Interviewer: The target is a DUF2199 domain-containing protein: MGAFNILKTEIPCINCNKLFPVEIQFKFGFKRQLKYQLYEKIIRTDGEDKGKGDIGAPNLPAVNVYGIAENAVCPYCSFFNPEEFDIRVEYDVLKKVNVMKDYQRYLSGNEGNYYEI

The starting binder is a nanobody, numbered sequentially along its chain: DVQLVESGGGLVHPGGSLRLSCAASGRTSSIRVMGWFRQAPGKDREFVAAIRWRSGRTYYADSVQGRFTISRDNDKNSVYLQMNSLKPEDTAVYYCAAAVRNLFKFDPDEFDYWGRGTQVTVSS

Computed backbone of the complex, before any changes:
Amino acid sequence: MGAFNILKTEIPCINCNKLFPVEIQFKFGFKRQLKYQLYEKIIRTDGEDKGKGDIGAPNLPAVNVYGIAENAVCPYCSFFNPEEFDIRVEYDVLKKVNVMKDYQRYLSGNEGNYYEI
Amino acid sequence: DVQLVESGGGLVHPGGSLRLSCAASGRTSSIRVMGWFRQAPGKDREFVAAIRWRSGRTYYADSVQGRFTISRDNDKNSVYLQMNSLKPEDTAVYYCAAAVRNLFKFDPDEFDYWGRGTQVTVSS
Repeated sequence: MGAFNILKTEIPCINCNKLFPVEIQFKFGFKRQLKYQLYEKIIRTDGEDKGKGDIGAPNLPAVNVYGIAENAVCPYCSFFNPEEFDIRVEYDVLKKVNVMKDYQRYLSGNEGNYYEI
Repeated sequence: DVQLVESGGGLVHPGGSLRLSCAASGRTSSIRVMGWFRQAPGKDREFVAAIRWRSGRTYYADSVQGRFTISRDNDKNSVYLQMNSLKPEDTAVYYCAAAVRNLFKFDPDEFDYWGRGTQVTVSS
């Protein structure tokens, strides 16, 4: 489990509409359990050729990154929310998070970690 | 610890059907994903189907899509594999597997617990 990064953000509960905190795990960039907020730039390895061990080429114009929340239970109403997300990343910046719409796009390559838009 | 027991394997003619069952016991509240894998003689263990325990979302290998259906019974801590339109190429030992964390991929090395397997043989 040390092979993923974490996006800390809030999502609205689909049952009670209250925002609650989630930690969304994803594999993109240098994956050493780094913690991010939205609008932060993905960290890449500097001293290695092409960032061996990094996921995805740097500074891609737009990608959706596969995200999984480990616990998507609303703390206010106990409703089990969606746990899979599209994380929009543009030029390595974490832009936004949406509930995943099309899992099939992830099946086409990149080990299911992301797809280019 | 989680223990997994498969049942329902057997011999069937091509075009036939079988339903496999996997009962989970022990620390089942930690399960996040359950799935089915298969291994034919001389081949690597390969992914067949998976289900996310909380959401119920299902996933299938291309070779079984449309023919196999994975399902779960929350009350019995059980997962099932309905196998229809069976082909000789489906002959294998089928293994139930469980993971205690959400998975990005359904590779065998990502699963924490395994059953002993049940033989499925499809032949004329």

Where do they meet?

Designer: The binder's CDR2 loop lies against target Y66, F80, E84 and Y103, while CDR3 covers the strand residues Q25, F26, Y66 and I68. All structures and effects here are a model's predictions, plausible but untested.

Interviewer: What would you expect from the first step, in CDR3: L to I at position 103, K to W at 105 and D to P at 107?

Designer: Probably stronger binding, so all three carry forward. Binder K105 only grazes target E111, whereas W105 nestles among Y66, Y103, Y106, L107 and G112, hydrogen bonding to the G112 backbone. The other two new residues make no lasting contact, which points to tryptophan without isolating it.

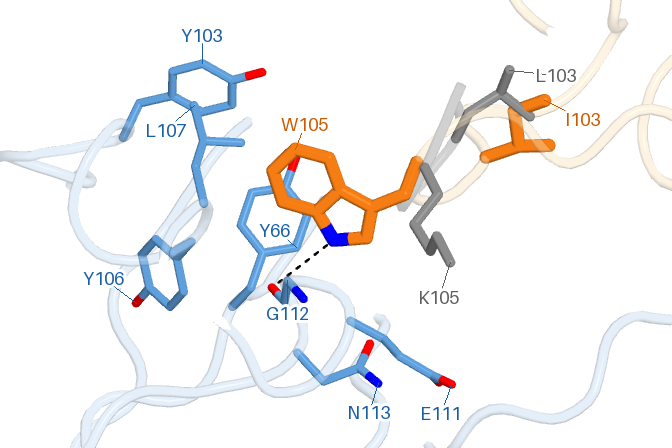
K to W at 105 and L to I at 103, old side chains gray and new orange, with target residues including Y66, Y103 and Y106 in blue. Dashes in these pictures mark polar contacts in a single prediction; some don't hold up in repeat predictions, and the text doesn't count them.

Interviewer: Does R to K at position 54, in CDR2, leave affinity intact?

Designer: Yes, predicted affinity holds, and the incumbent, our best design so far, stays. Both long, positive side chains rest against target F80.

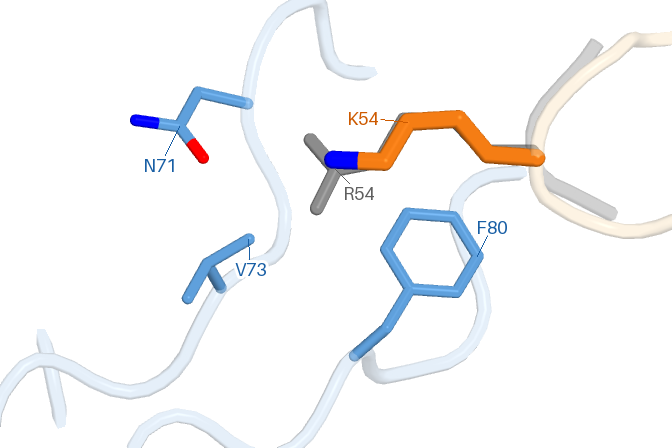
R to K at 54, with target N71, V73 and F80.

Interviewer: Would you keep or drop a variant with S to P at position 55, R to Q at 57 and Y to L at 59?

Designer: Drop it; predicted binding suffers badly. The original CDR2 residues bond to target E83 and E84 and touch Y103. The variant cannot be placed reliably, and no single substitution can be blamed.

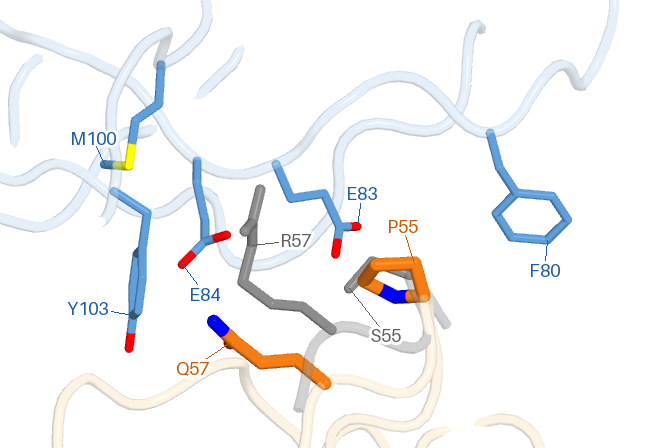
R to Q at 57 and S to P at 55, with target E83, E84 and Y103.

Interviewer: Is W back to K at position 105 predicted to give the better binder?

Designer: No, predicted worse. Lysine reaches only target E111, and binder R32 in CDR1 loses its salt bridge to target E70. This isolates tryptophan's value, probably its ability to fill the aromatic pocket.

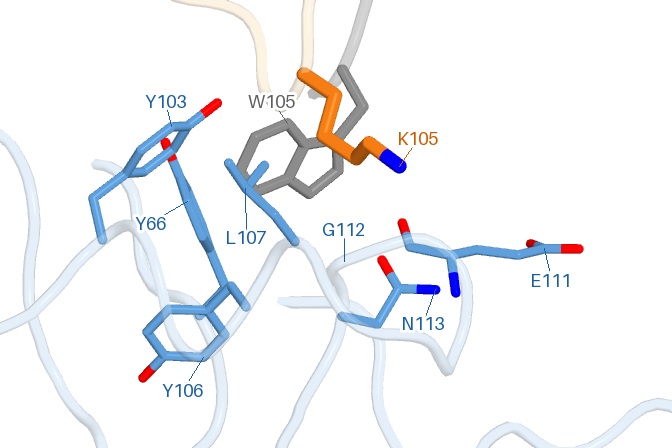
W to K at 105, with target Y66, Y103, Y106 and E111.

Interviewer: What is the expected outcome of R to Q at position 57 alone?

Designer: Probably improved binding, making this the incumbent. Glutamine gives up a salt bridge to target E84 and only brushes E84 and Y103. However, binder R32 gains bonds to target E70 and E83, and binder N102 settles against E70, so the benefit may be indirect.

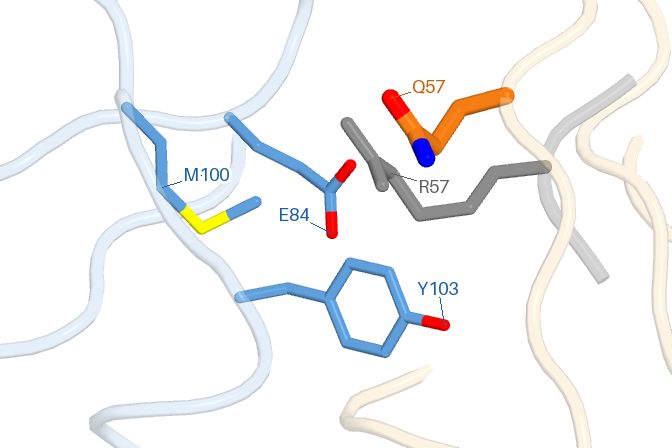
R to Q at 57, with target E84, M100 and Y103.

Interviewer: Is W to F at position 105 expected to increase affinity?

Designer: No; a decrease is expected. Phenylalanine touches the same pocket residues but lacks the ring NH that bonds to the target's G112 backbone, which may explain the loss. Binder R32 also loses its salt bridge to target E83.

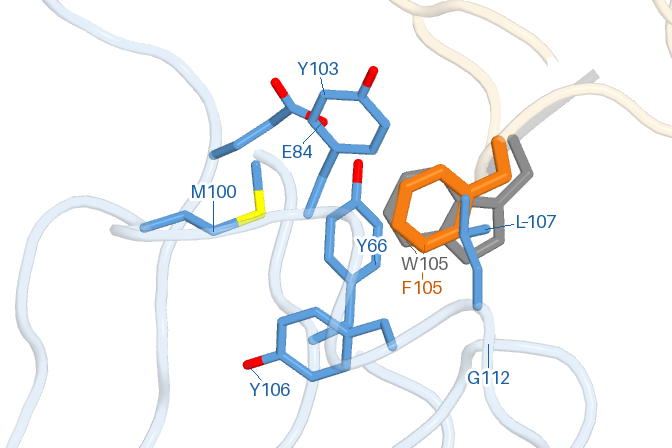
W to F at 105, with target Y66, Y103, Y106 and G112.

Interviewer: What would you expect R to Y at position 54 to do to binding?

Designer: Probably weaken it. Tyrosine still lies against target F80, but binder N102 loses its packing against target E70. Since lysine is tolerated, positive charge may help near this acidic surface.

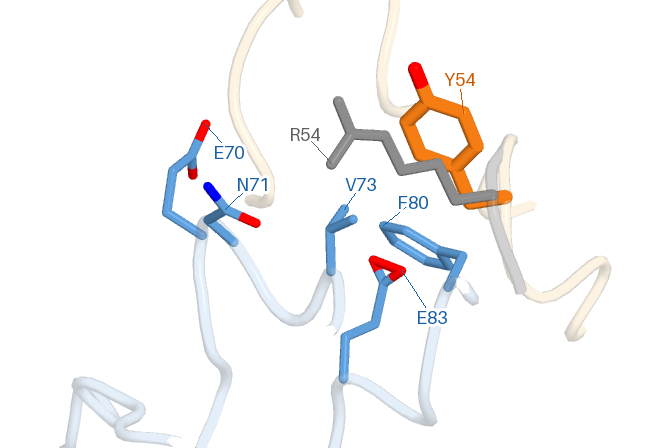
R to Y at 54, with target E70, F80 and E83.

Interviewer: Does affinity survive R to V at position 54, N to R at 102 and F to Q at 104?

Designer: No, predicted affinity drops sharply, and no dependable bound arrangement emerges. In the incumbent, R54 touches target F80, N102 hydrogen bonds to target A69, E70 and E83, and F104 sits among target F4, Q25, F26, K27, Y66 and I68. Disturbing any of these could be responsible.

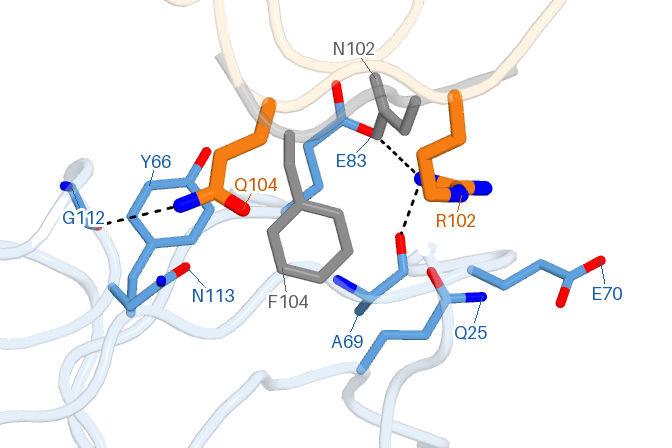
F to Q at 104 and N to R at 102, with target Q25, Y66, E70 and E83.

Interviewer: Would you keep or drop N to Y at position 102?

Designer: Drop it; modelled binding suffers greatly. Tyrosine bonds to target N71 and E83 but forfeits the hydrogen bonds to A69 and E70, while binder R32 loses its links to target E70 and E83. The ring seems too bulky for this polar network.

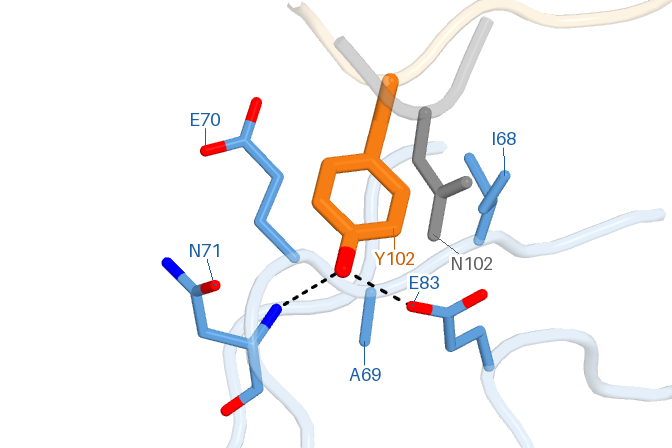
N to Y at 102, with target A69, E70, N71 and E83.

Interviewer: Is the variant with W to Y at position 105 predicted to bind better?

Designer: No, predicted far worse. Tyrosine leaves the pocket for target E111, and binder N102 and F104 lose some packing too. Perhaps its hydroxyl is hard to bury there, since phenylalanine stays inside.

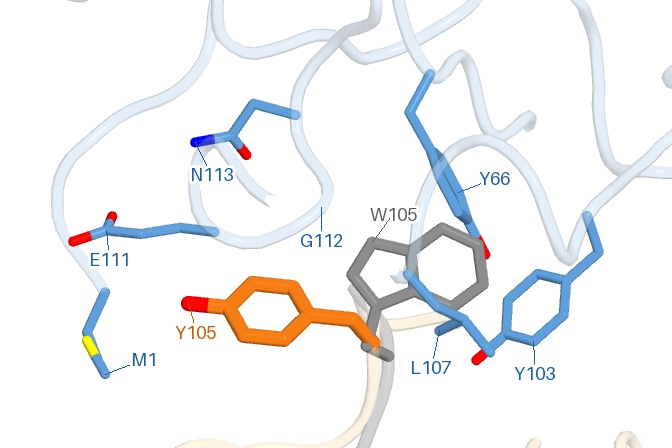
W to Y at 105, with target Y66, Y103, L107 and E111.

Interviewer: What is the expected outcome of S to F at position 55?

Designer: Probably improved binding, and this becomes the incumbent. Serine has no stable partner here, whereas phenylalanine covers the target's loop residues I14, N81 and P82. Binder R54 also gains a hydrogen bond to target N71. These gains apparently outweigh binder R32 losing its bonds to target E83 and the E70 backbone.

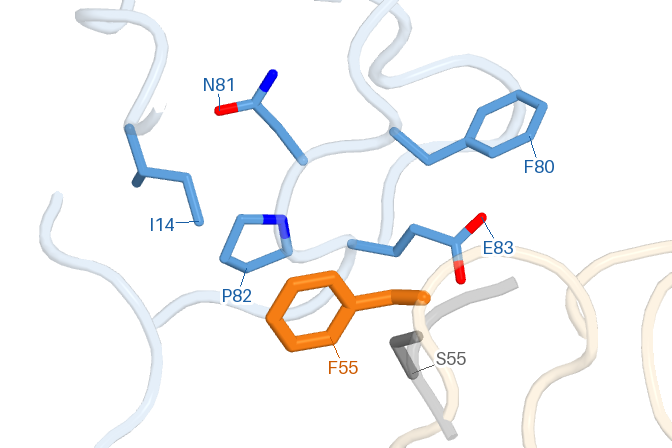
S to F at 55, with target I14, N81 and P82.

Interviewer: Does R to L at position 52, in CDR2, leave affinity intact?

Designer: No, computed affinity falls steeply, with no trustworthy placement of the binder. Arginine forms a salt bridge with target E84 and a hydrogen bond to Y66. Leucine can make neither, so an anchor is probably lost.

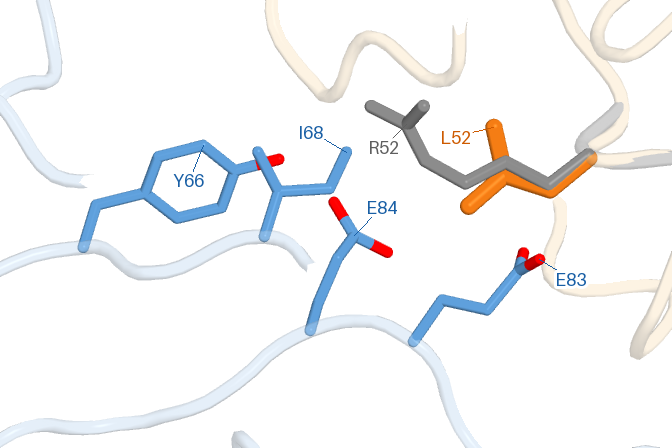
R to L at 52, laid onto the earlier design's pose, with target Y66 and E84.

Interviewer: Would you keep or drop F to L at position 55?

Designer: Either way; predicted binding hardly shifts, so the incumbent retains F55. Leucine keeps target P82 and trades I14 and N81 for F80, while binder R32 and R54 gain salt bridges to target E83. An aliphatic group seems to serve as well as a ring.

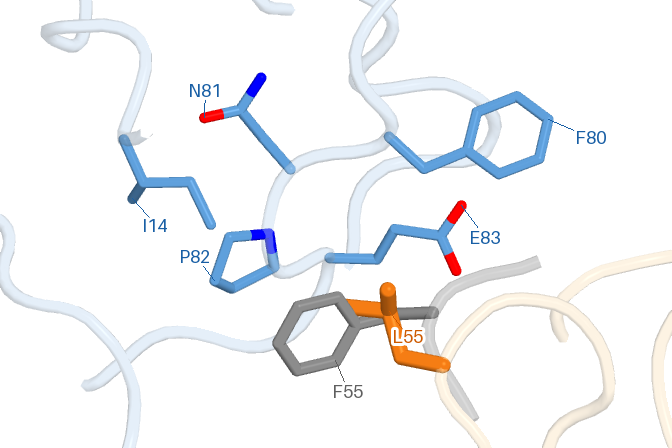
F to L at 55, with target I14, F80 and P82.

Interviewer: Is R to I at position 54 predicted to give the better binder?

Designer: No, predicted worse. Isoleucine preserves contact with target F80 but loses the hydrogen bond to N71, and binder F55 slips off target I14. Again, touching F80 without a positive charge appears insufficient.

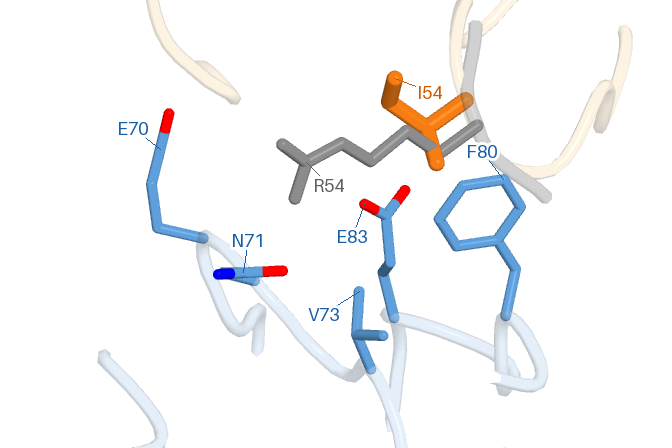
R to I at 54, with target N71, F80 and E83.

Interviewer: What is the expected outcome of I to L at position 103, W to H at 105 and P to D at 107?

Designer: Probably greatly diminished binding. Histidine contacts target E111, G112 and N113, abandoning the pocket's tyrosines and L107. Binder positions 103 and 107 make little or no contact either way, so histidine is the likeliest cause, though this step cannot separate them.

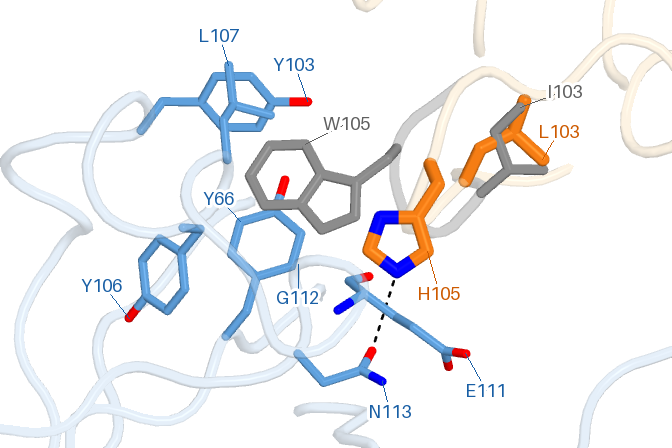
W to H at 105 and I to L at 103, with target Y66, Y103, E111 and N113.

Interviewer: Are Y to F at position 59, V to T at 100 and F to I at 104 together expected to increase affinity?

Designer: No; a large decrease is expected, and the binder's placement becomes uncertain. F59 lacks the hydroxyl that bonds to target E84, and I104 lacks the ring that spans the target's strands. Binder V100 only skims target E70, but each substitution's share is unknown.

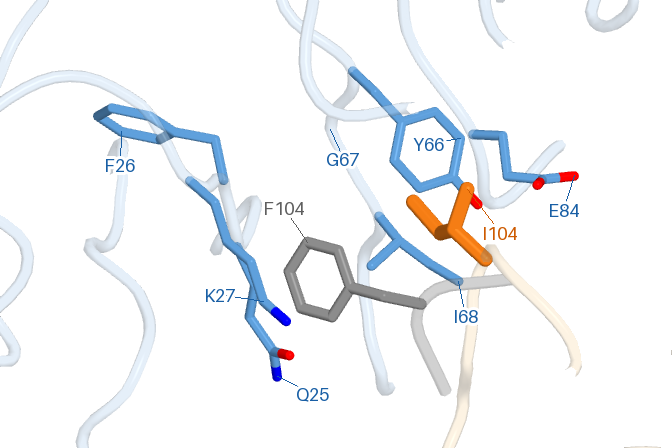
F to I at 104, laid onto the earlier design's pose, with target Q25, F26, Y66 and I68.

Interviewer: Which design comes out best overall?

Designer: The incumbent carrying F55, Q57, I103, W105 and P107, predicted to bind far better than the start, with a confidently modelled interface: DVQLVESGGGLVHPGGSLRLSCAASGRTSSIRVMGWFRQAPGKDREFVAAIRWRFGQTYYADSVQGRFTISRDNDKNSVYLQMNSLKPEDTAVYYCAAAVRNIFWFPPDEFDYWGRGTQVTVSS

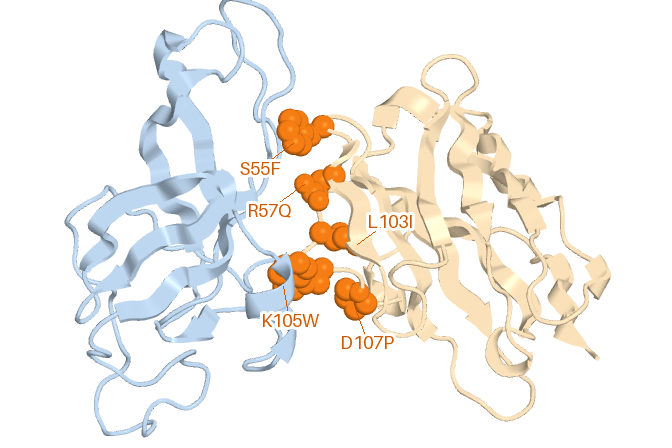
The final complex, target pale blue and binder pale orange, with side chains that differ from the start as orange spheres.

Interviewer: What does this target want from a binder?

Designer: The predictions favor two aromatic anchors in CDR3: W105, which fills the tyrosine-lined pocket and bonds to the target backbone, and F104 on the strands, although F104 is never changed alone. Beside them, a compact, polar N102 suits target A69, E70 and E83.

In CDR2, they favor R52 against target E84 and Y66, arginine or lysine at 54, a hydrophobic phenylalanine or leucine at 55, and glutamine over arginine at 57. Binder Y59 also looks worth retaining, though it changes only in combinations. The things to avoid are smaller rings or lysine at 105, a bulky ring at 102, and losing the positive charge at 52 or 54.